# Reshaping a minibinder for a Bacteriovorax PF13689 domain

An isoleucine sits on a loop near the start of the target's chain, with binder side chains gathered around it. The target is a PF13689 domain protein from Bacteriovorax sp. Seq25_V, and its partner is a 71-residue helical minibinder. All structures and outcomes here are computed, so every effect on binding is a prediction, not a measurement.

Target: MIRAQSISTLDVEAALIFRIAPFVDQNIYDDTKFCILGSPRYEIYDVLKSNVENKMLGSKKVSVSKVSNSTIKNSKCSILILPNKVAVDSLQKILSETQGLIIISLNNENHVLSHFVLKRVENKIKFDANIKKIKDDDVKISSKLLRLADRTY

Starting binder: SEEEKLRNAARIMLELFVKRMREKAEKSGGKKRAKILKLIASLKKQYEKTDDASGFKDLLIELFQEALAAQ

Modelled complex:
């Protein structure tokens, strides 16, 4: 995650995504697929992909893929990243029978369908945890991750 | 090991951040200079106290956050 001479918002977002993932997927570093549903710009994909390829995360079974509404059901994603606003009702229908999927959004407008939402607070990037959705989906969450969250709801 | 890789990454990032912020402090006066120097000291202490992979991940995130805020 070290860049030449500057740090972008994307670098911090990627770092937080990789910080959250191990606490919500107990097999994250053995067989974990990050899927990015992001159109038209996939800049977070490039950062996440680069970190996996440079082995900054250390796991040989972590992968990063782009997905679309038409491909997501068959992609076997562990973690779905939503960088942009999505059509929440449509995506919920598409994902209605999907199990074990953790949804991390970079846009608060997706909060209803997301387990975690990254946000900017003053000059820092923080995240909120959707405790209701986490419990409804039977996602185990550690006290360590709760301590990292800015807000839980 | 993962810990040694994270320790080295945190060290490199800290060194780059300290260099950048010292240059900024030289161009600043009063409270702004003091605030920058206090931040540098705090991050150096955190680095020296950190002893596991989890702690280095937290330190790297903090260093990235402070670098982003300083731009």
């Amino acid at each position: 995650m070290i860049r030449a001479q500057s740090i972008s918002t994307l670098d911090v977002e990627a770092a937080l995504i990789f910080r959250i993932a191990p606490f919500v997927d107990q097999n994250i570093y053995d067989d974990t697929k990050f899927c990015i549903l992001g159109s038209p710009r996939y800049e977070i994909y490039d950062v996440l992909k680069s970190n996996v390829e440079n082995k900054m995360l250390g796991s040989k079974k972590v992968s990063v893929s782009k997905v679309s509404n038409s491909t997501i059901k068959n992609s076997k994603c562990s973690i779905l990243i939503l960088p942009n606003k999505v059509a929440v009702d449509s995506l919920q229908k598409i994902l209605s029978e999907t199990q074990g999927l953790i949804i991390i959004s970079l846009n608060n407008e997706n909060h209803v369908l997301s387990h975690f939402v990254l946000k900017r607070v003053e000059n820092k990037i923080k995240f909120d945890a959707n405790i209701k959705k986490i419990k409804d989906d039977d996602v185990k969450i550690s006290s360590k991750l709760l301590r990292l969250a800015d807000r839980t709801y | 090991s993962e810990e040694e890789k994270l320790r080295n990454a945190a060290r490199i990032m800290l060194e780059l951040f300290v260099k950048r912020m010292r240059e900024k402090a030289e161009k600043s006066g009063g409270k702004k200079r003091a605030k920058i120097l206090k931040l540098i000291a705090s991050l150096k202490k955190q680095y020296e106290k950190t002893d596991d992979a989890s702690g280095f991940k937290d330190l790297l995130i903090e260093l990235f956050q402070e670098a982003l805020a300083a731009q």

That isoleucine is the target's Ile7. The binder's third helix runs past it and along the target's Val12, Leu16 and Arg19. Each trial makes substitutions in the parent, the best binder so far, and is judged against it.

## Ile12Phe

The binder's Ile12, on helix 1, rests against the target's Ile2. Is phenylalanine a gain, a loss or a wash?

A predicted loss. No reliable pose emerges, so contacts cannot explain it.

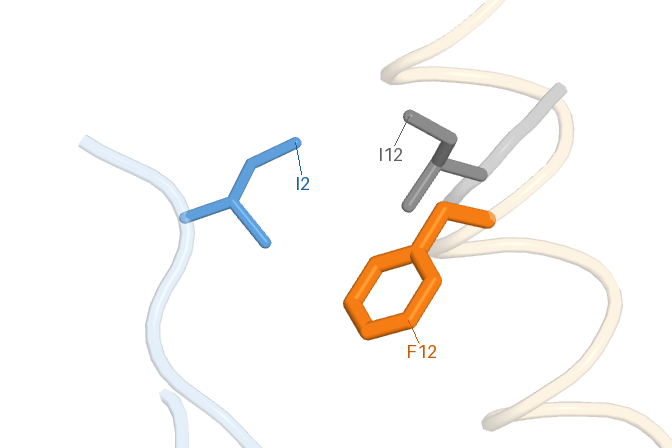
Ile12Phe beside the target's Ile2, with the old side chain gray, the new one orange and target residues blue. Throughout, dashed lines are the polar contacts of just the one model drawn; the text goes by what most predictions agree on, which may be fewer bonds.

## Ile61Leu/Gln65Asn

The binder's Ile61 lies on the target's Leu16 and Arg19. Its Gln65 touches the target's Val12, Lys124 and Ile125, hydrogen-bonding to the last one's backbone. Does this variant hold on more tightly?

Seemingly not; its predicted grip loosens sharply, and its placement is uncertain. Asparagine may be too short for that bond, but either substitution could be responsible.

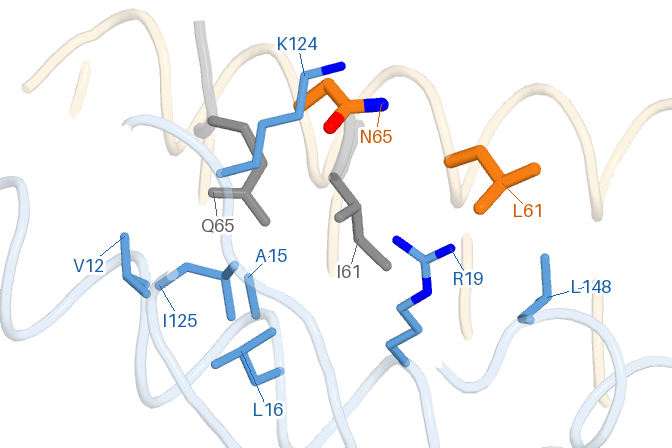
Ile61Leu/Gln65Asn near the target's Leu16, Arg19, Lys124 and Ile125.

## Phe64Leu

The binder's Phe64, on helix 3, presses against the target's Ile7. Does binding rise with leucine?

Yes, predicted binding rises greatly. Leucine keeps that contact while the pose shifts: helix 1 leaves the target's Ile2 and meets its Pro22, Phe23 and Gly58, and binder Glu66 loses a salt bridge to target Lys124. The smaller side chain probably lets the binder settle differently. This becomes the parent.

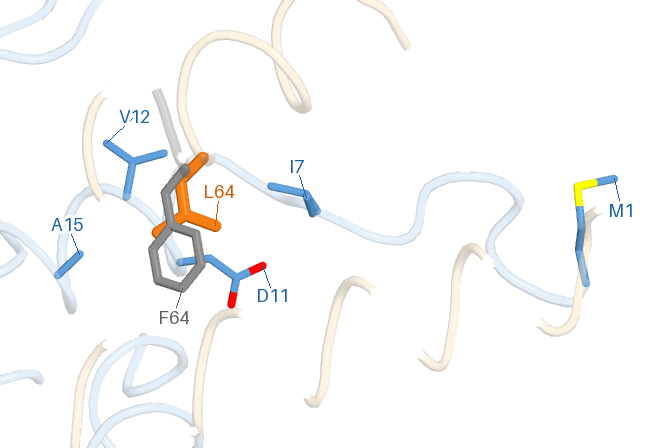
Phe64Leu with the target's Ile7, Asp11, Val12 and Ala15.

## Lys5Arg/Asn8Asp

On helix 1, Lys5 touches the target's Leu57, while Asn8 meets the target's Met56 and Leu57 and hydrogen-bonds to its Gly58 backbone. Gain, loss or wash?

A predicted gain, and both substitutions carry forward. Aspartate preserves asparagine's contacts, while arginine lies against the target's Pro22 and bonds to its backbone. That new bond may help, though the two effects cannot be separated.

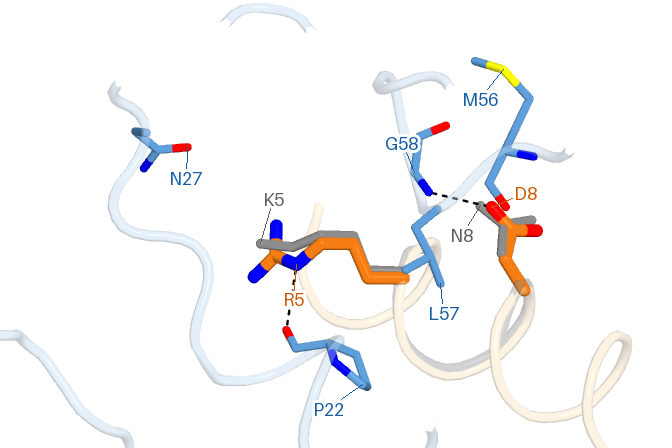
Lys5Arg/Asn8Asp near the target's Pro22, Met56, Leu57 and Gly58.

## Asp8Thr/Gln71Asn

The binder's Asp8 sits on the target's Met56, Leu57 and Gly58. Its terminal Gln71 touches the target's Gln5 and bonds to the backbone of target Ser6 and Ile7. Does the grip tighten?

Apparently not; it loosens in the model. Threonine keeps the Gly58 bond but loses Met56. Asparagine still bonds to Ser6 and Ile7 but gives up its packing. Either loss could matter.

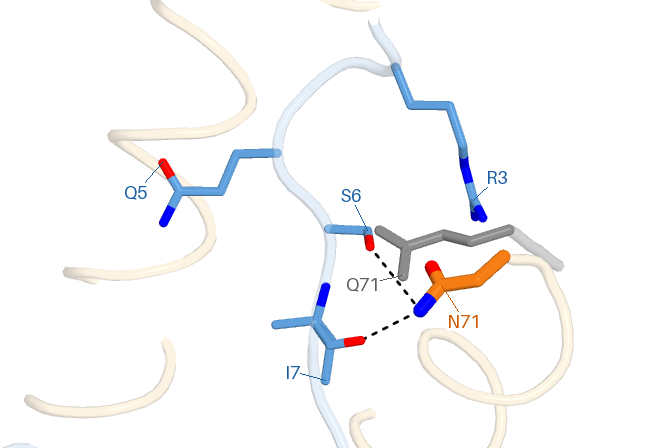
Gln71Asn alongside the target's Gln5, Ser6 and Ile7.

## Arg5Trp/Leu64Gly

The binder's Arg5 bonds to the target's Pro22 backbone, and its Leu64 nestles among the target's Ile7, Asp11 and Val12. Does binding rise?

No, it is predicted to fall steeply, with no dependable pose. The pair removes both an arginine's hydrogen bonding and a hydrophobic contact, leaving the cause ambiguous.

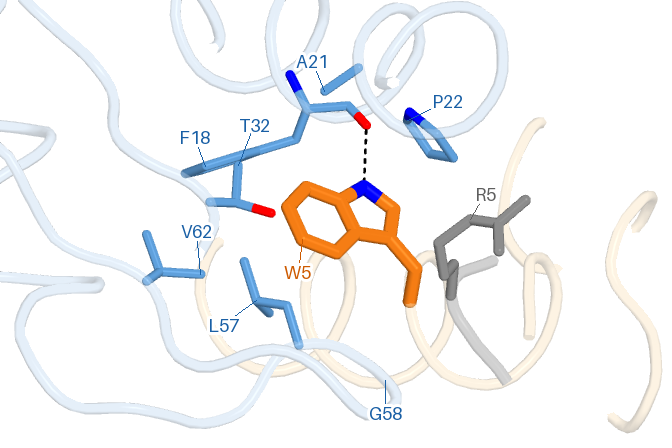
Arg5Trp near the target's Phe18, Pro22 and Leu57.

## Leu64Gly

Now only the binder's Leu64, against the target's Ile7, Asp11 and Val12, changes. Is glycine a gain, a loss or a wash?

A large predicted loss, again without a trustworthy pose. Glycine offers nothing to pack and tends to destabilize helices. It could account for the previous result by itself, so Arg5Trp remains unjudged.

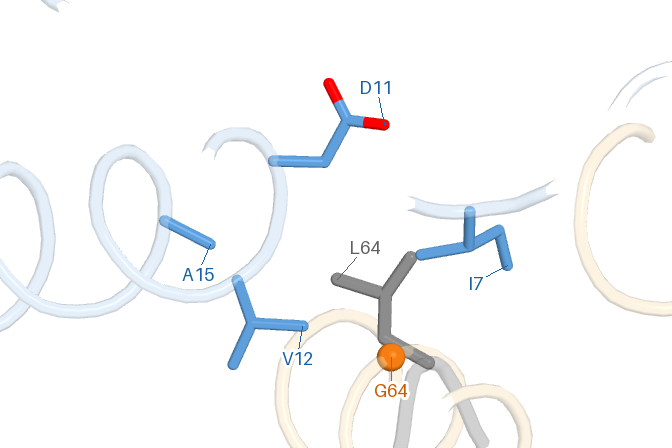
Leu64Gly among the target's Ile7, Asp11, Val12 and Ala15.

## Gln71Asn

The binder's Gln71 lies along the target's Gln5, Ser6 and Ile7. Does asparagine alone hold on more tightly?

Seemingly not; the computed grip weakens. Only the bond to the target's Ile7 backbone remains at this position, suggesting that glutamine's extra reach is useful in this parent.

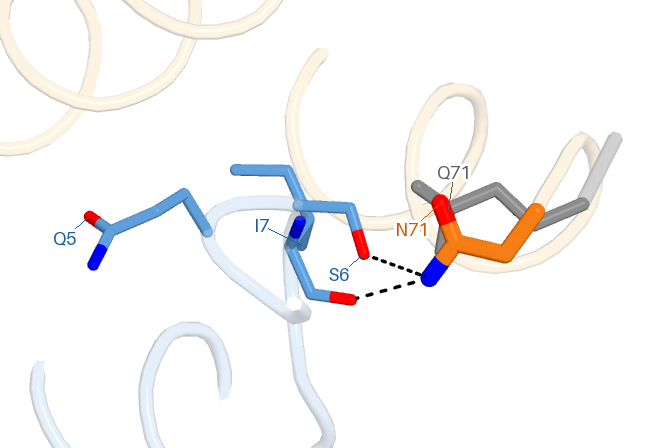
Gln71Asn by the target's Gln5, Ser6 and Ile7.

## Lys24His

The binder's Lys24, on helix 1, leans on the target's Ser6. Does histidine raise binding?

No, predicted binding stays flat. Histidine keeps the contact and adds a backbone hydrogen bond without evident benefit, so lysine stays.

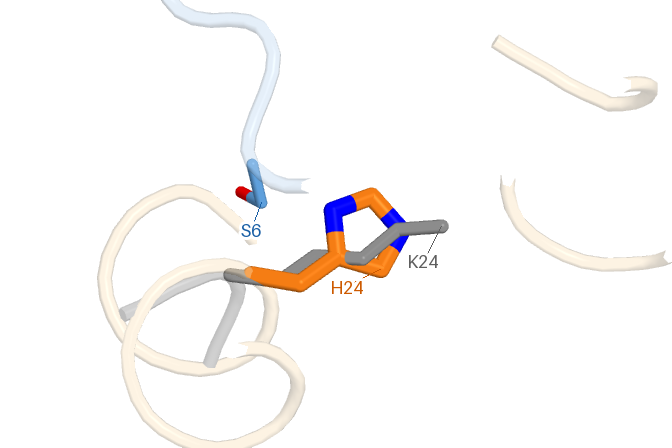
Lys24His next to the target's Ser6.

## Asp8Asn/Glu23Arg

The binder's Asp8 bonds to the target's Gly58 backbone, while its Glu23 only grazes the target's Arg3 and Ser6. Gain, loss or wash?

A heavy predicted loss. The pose moves, neither new residue keeps a stable contact, and binder Glu2 and Arg5 lose their holds around the target's Phe23, Lys144 and Pro22. Asparagine served at position 8 earlier, which casts suspicion on placing arginine near target Arg3, but neither substitution is tested alone.

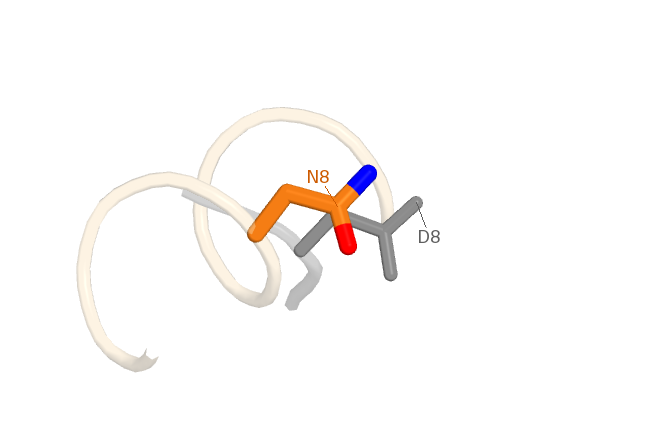
Asp8Asn, with the old binder laid onto the new pose and no target residue close enough to draw.

## Lys27Arg/Leu68Glu

The binder's Lys27 bonds to the target's Arg3 backbone, and its Leu68 covers the target's Ile7, Ser8 and Thr9. Does this pair hold on more tightly?

Apparently not; the modelled grip stays similar. Glutamate keeps the packing, hydrogen-bonds to target Thr9 and forms a salt bridge with target Arg120, while arginine loses lysine's bond. These effects may cancel, and the parent stands.

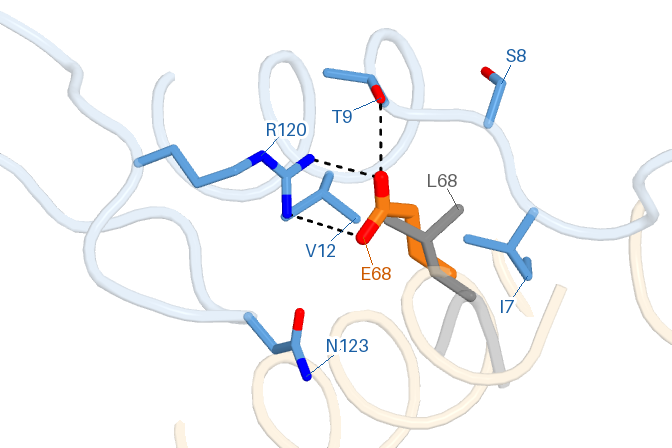
Leu68Glu near the target's Ile7, Thr9 and Arg120.

## Ile12Phe/Lys57Met

In this parent, the binder's Ile12 faces the target's Phe18, Val52 and Lys55. On helix 3, Lys57 lies against the target's Arg19, which is also positive. Does binding rise?

Yes, predicted binding rises, and both substitutions carry forward. Phenylalanine additionally reaches the target's Leu57 and Val62, while methionine keeps the Arg19 contact without the charge repulsion. Either could help. Ile12Phe fared worse in the starting design, but it now has different surroundings and a companion substitution.

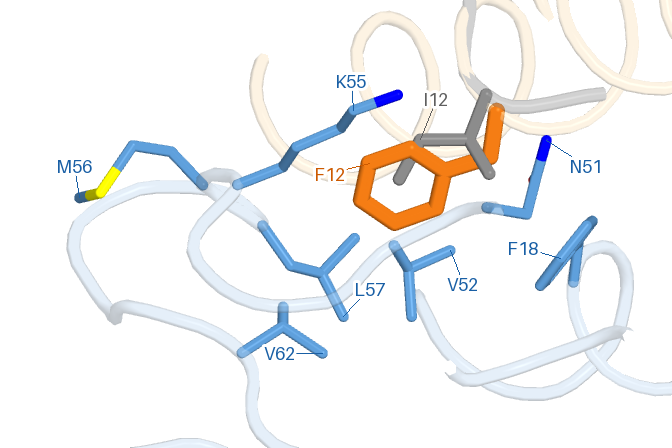
Ile12Phe among the target's Phe18, Val52, Lys55, Leu57 and Val62.

## Met13Ile/Met21Ser

On helix 1, Met13 touches the target's Ala15 and Phe18, and Met21 touches its Ile7. Gain, loss or wash?

A predicted wash. Isoleucine keeps both partners, while serine makes no lasting contact, suggesting that the binder's Met21 is dispensable. Neither is kept.

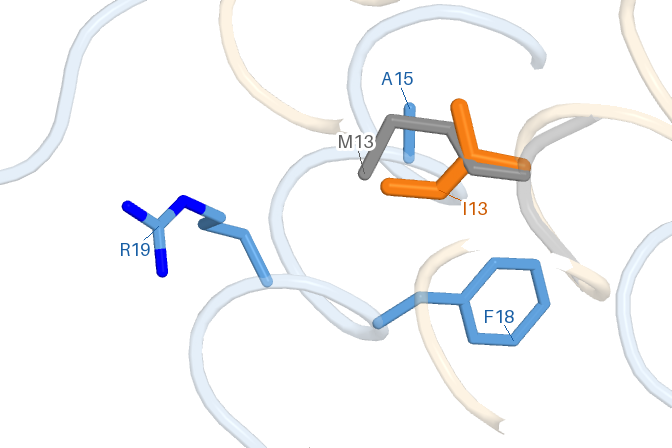
Met13Ile beside the target's Ala15, Phe18 and Arg19.

## Phe12Arg

The binder's Phe12 sits among the target's Phe18, Val52, Lys55, Leu57 and Val62. Does arginine grip more tightly?

Seemingly not; the predicted grip is similar, and phenylalanine stays. Arginine loses the target's Leu57 and Val62 and brings positive charge near its Lys55, which loses a salt bridge to binder Glu15. New hydrogen bonding with target Asn51 may compensate, so a ring appears optional.

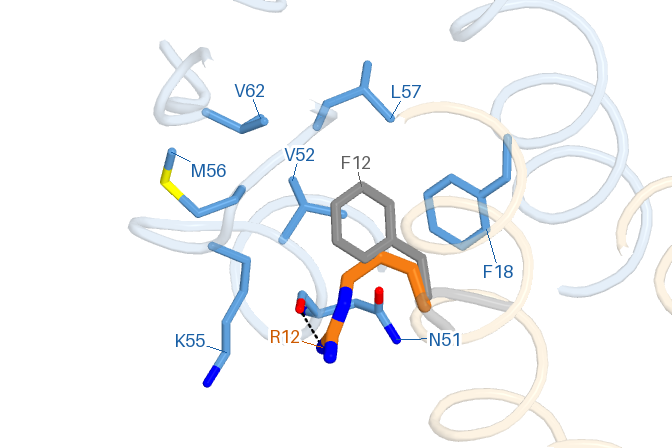
Phe12Arg near the target's Phe18, Asn51, Val52 and Lys55.

## Leu64Ile/Gln71Leu

The binder's Leu64 and Gln71 both touch the target's Ile7, and Gln71 also bonds to that loop's backbone. Does binding rise?

No, computed binding stays level, and the parent remains. Isoleucine touches the target's Ile7, Asp11 and Val12, while leucine merely brushes Ile7. Extra packing at position 64 may offset the lost bonds.

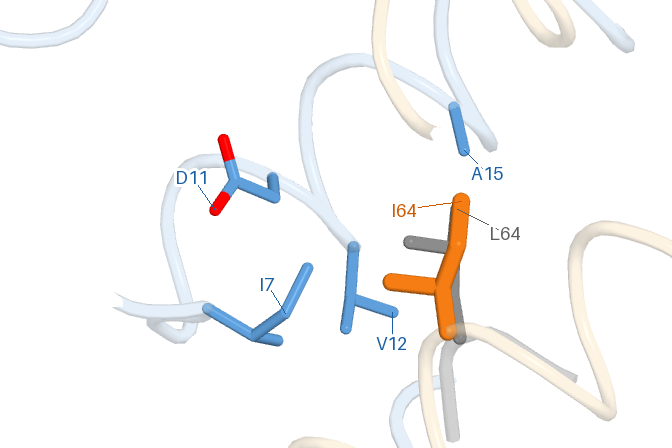
Leu64Ile with the target's Ile7, Asp11 and Val12.

## Phe12Trp/Gln71Asn

The binder's Phe12 occupies the patch around the target's Phe18, and its Gln71 bonds to the target's Ser6 and Ile7 backbone. Gain, loss or wash?

A predicted wash, so neither is kept. Tryptophan gains the target's Phe34 and loses its Lys55, while asparagine keeps only the Ile7 bond. Since Gln71Asn hurt an earlier parent, it could be masking a benefit from tryptophan.

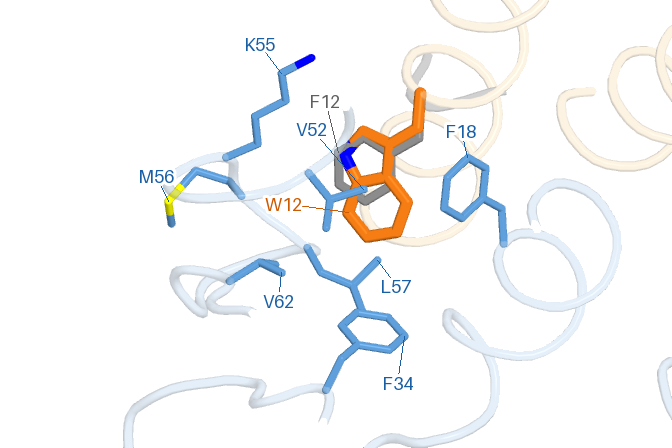
Phe12Trp among the target's Phe18, Phe34, Val52, Leu57 and Val62.

## What this target wants

The best design carries Lys5Arg/Asn8Asp/Ile12Phe/Lys57Met/Phe64Leu. It is predicted to bind far better than the start, with a confidently modelled interface.

Final binder: SEEERLRDAARFMLELFVKRMREKAEKSGGKKRAKILKLIASLKKQYEKTDDASGFMDLLIELLQEALAAQ

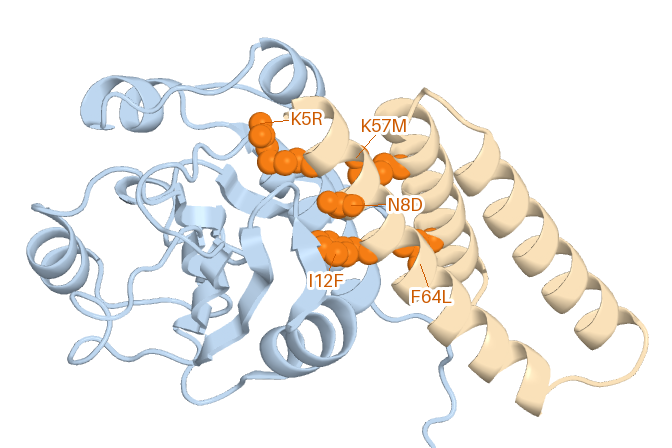
The final complex, with the target pale blue, the binder pale orange and side chains that differ from the start as orange spheres.

On helix 3, the predictions most clearly favor a medium-sized aliphatic side chain at binder position 64, against the target's Ile7. They also favor keeping Ile61 and Gln65, and placing uncharged Met57 beside the target's Arg19, which binder Asp58 pairs with. These three positions were changed only in pairs, so that evidence is less direct.

On helix 1, they favor Arg5 and Asp8 together, bonding to the target's backbone at Pro22 and Gly58. In the final pose, binder position 12 accepts large side chains, aromatic or arginine, against the target's Phe18 and Val52. At the binder's tip, glutamine suits the backbone of the target's Ile7 loop.

The predictions argue against glycine or phenylalanine at binder position 64, against shortening Gln71 on its own and, more tentatively, against positive charge at position 23.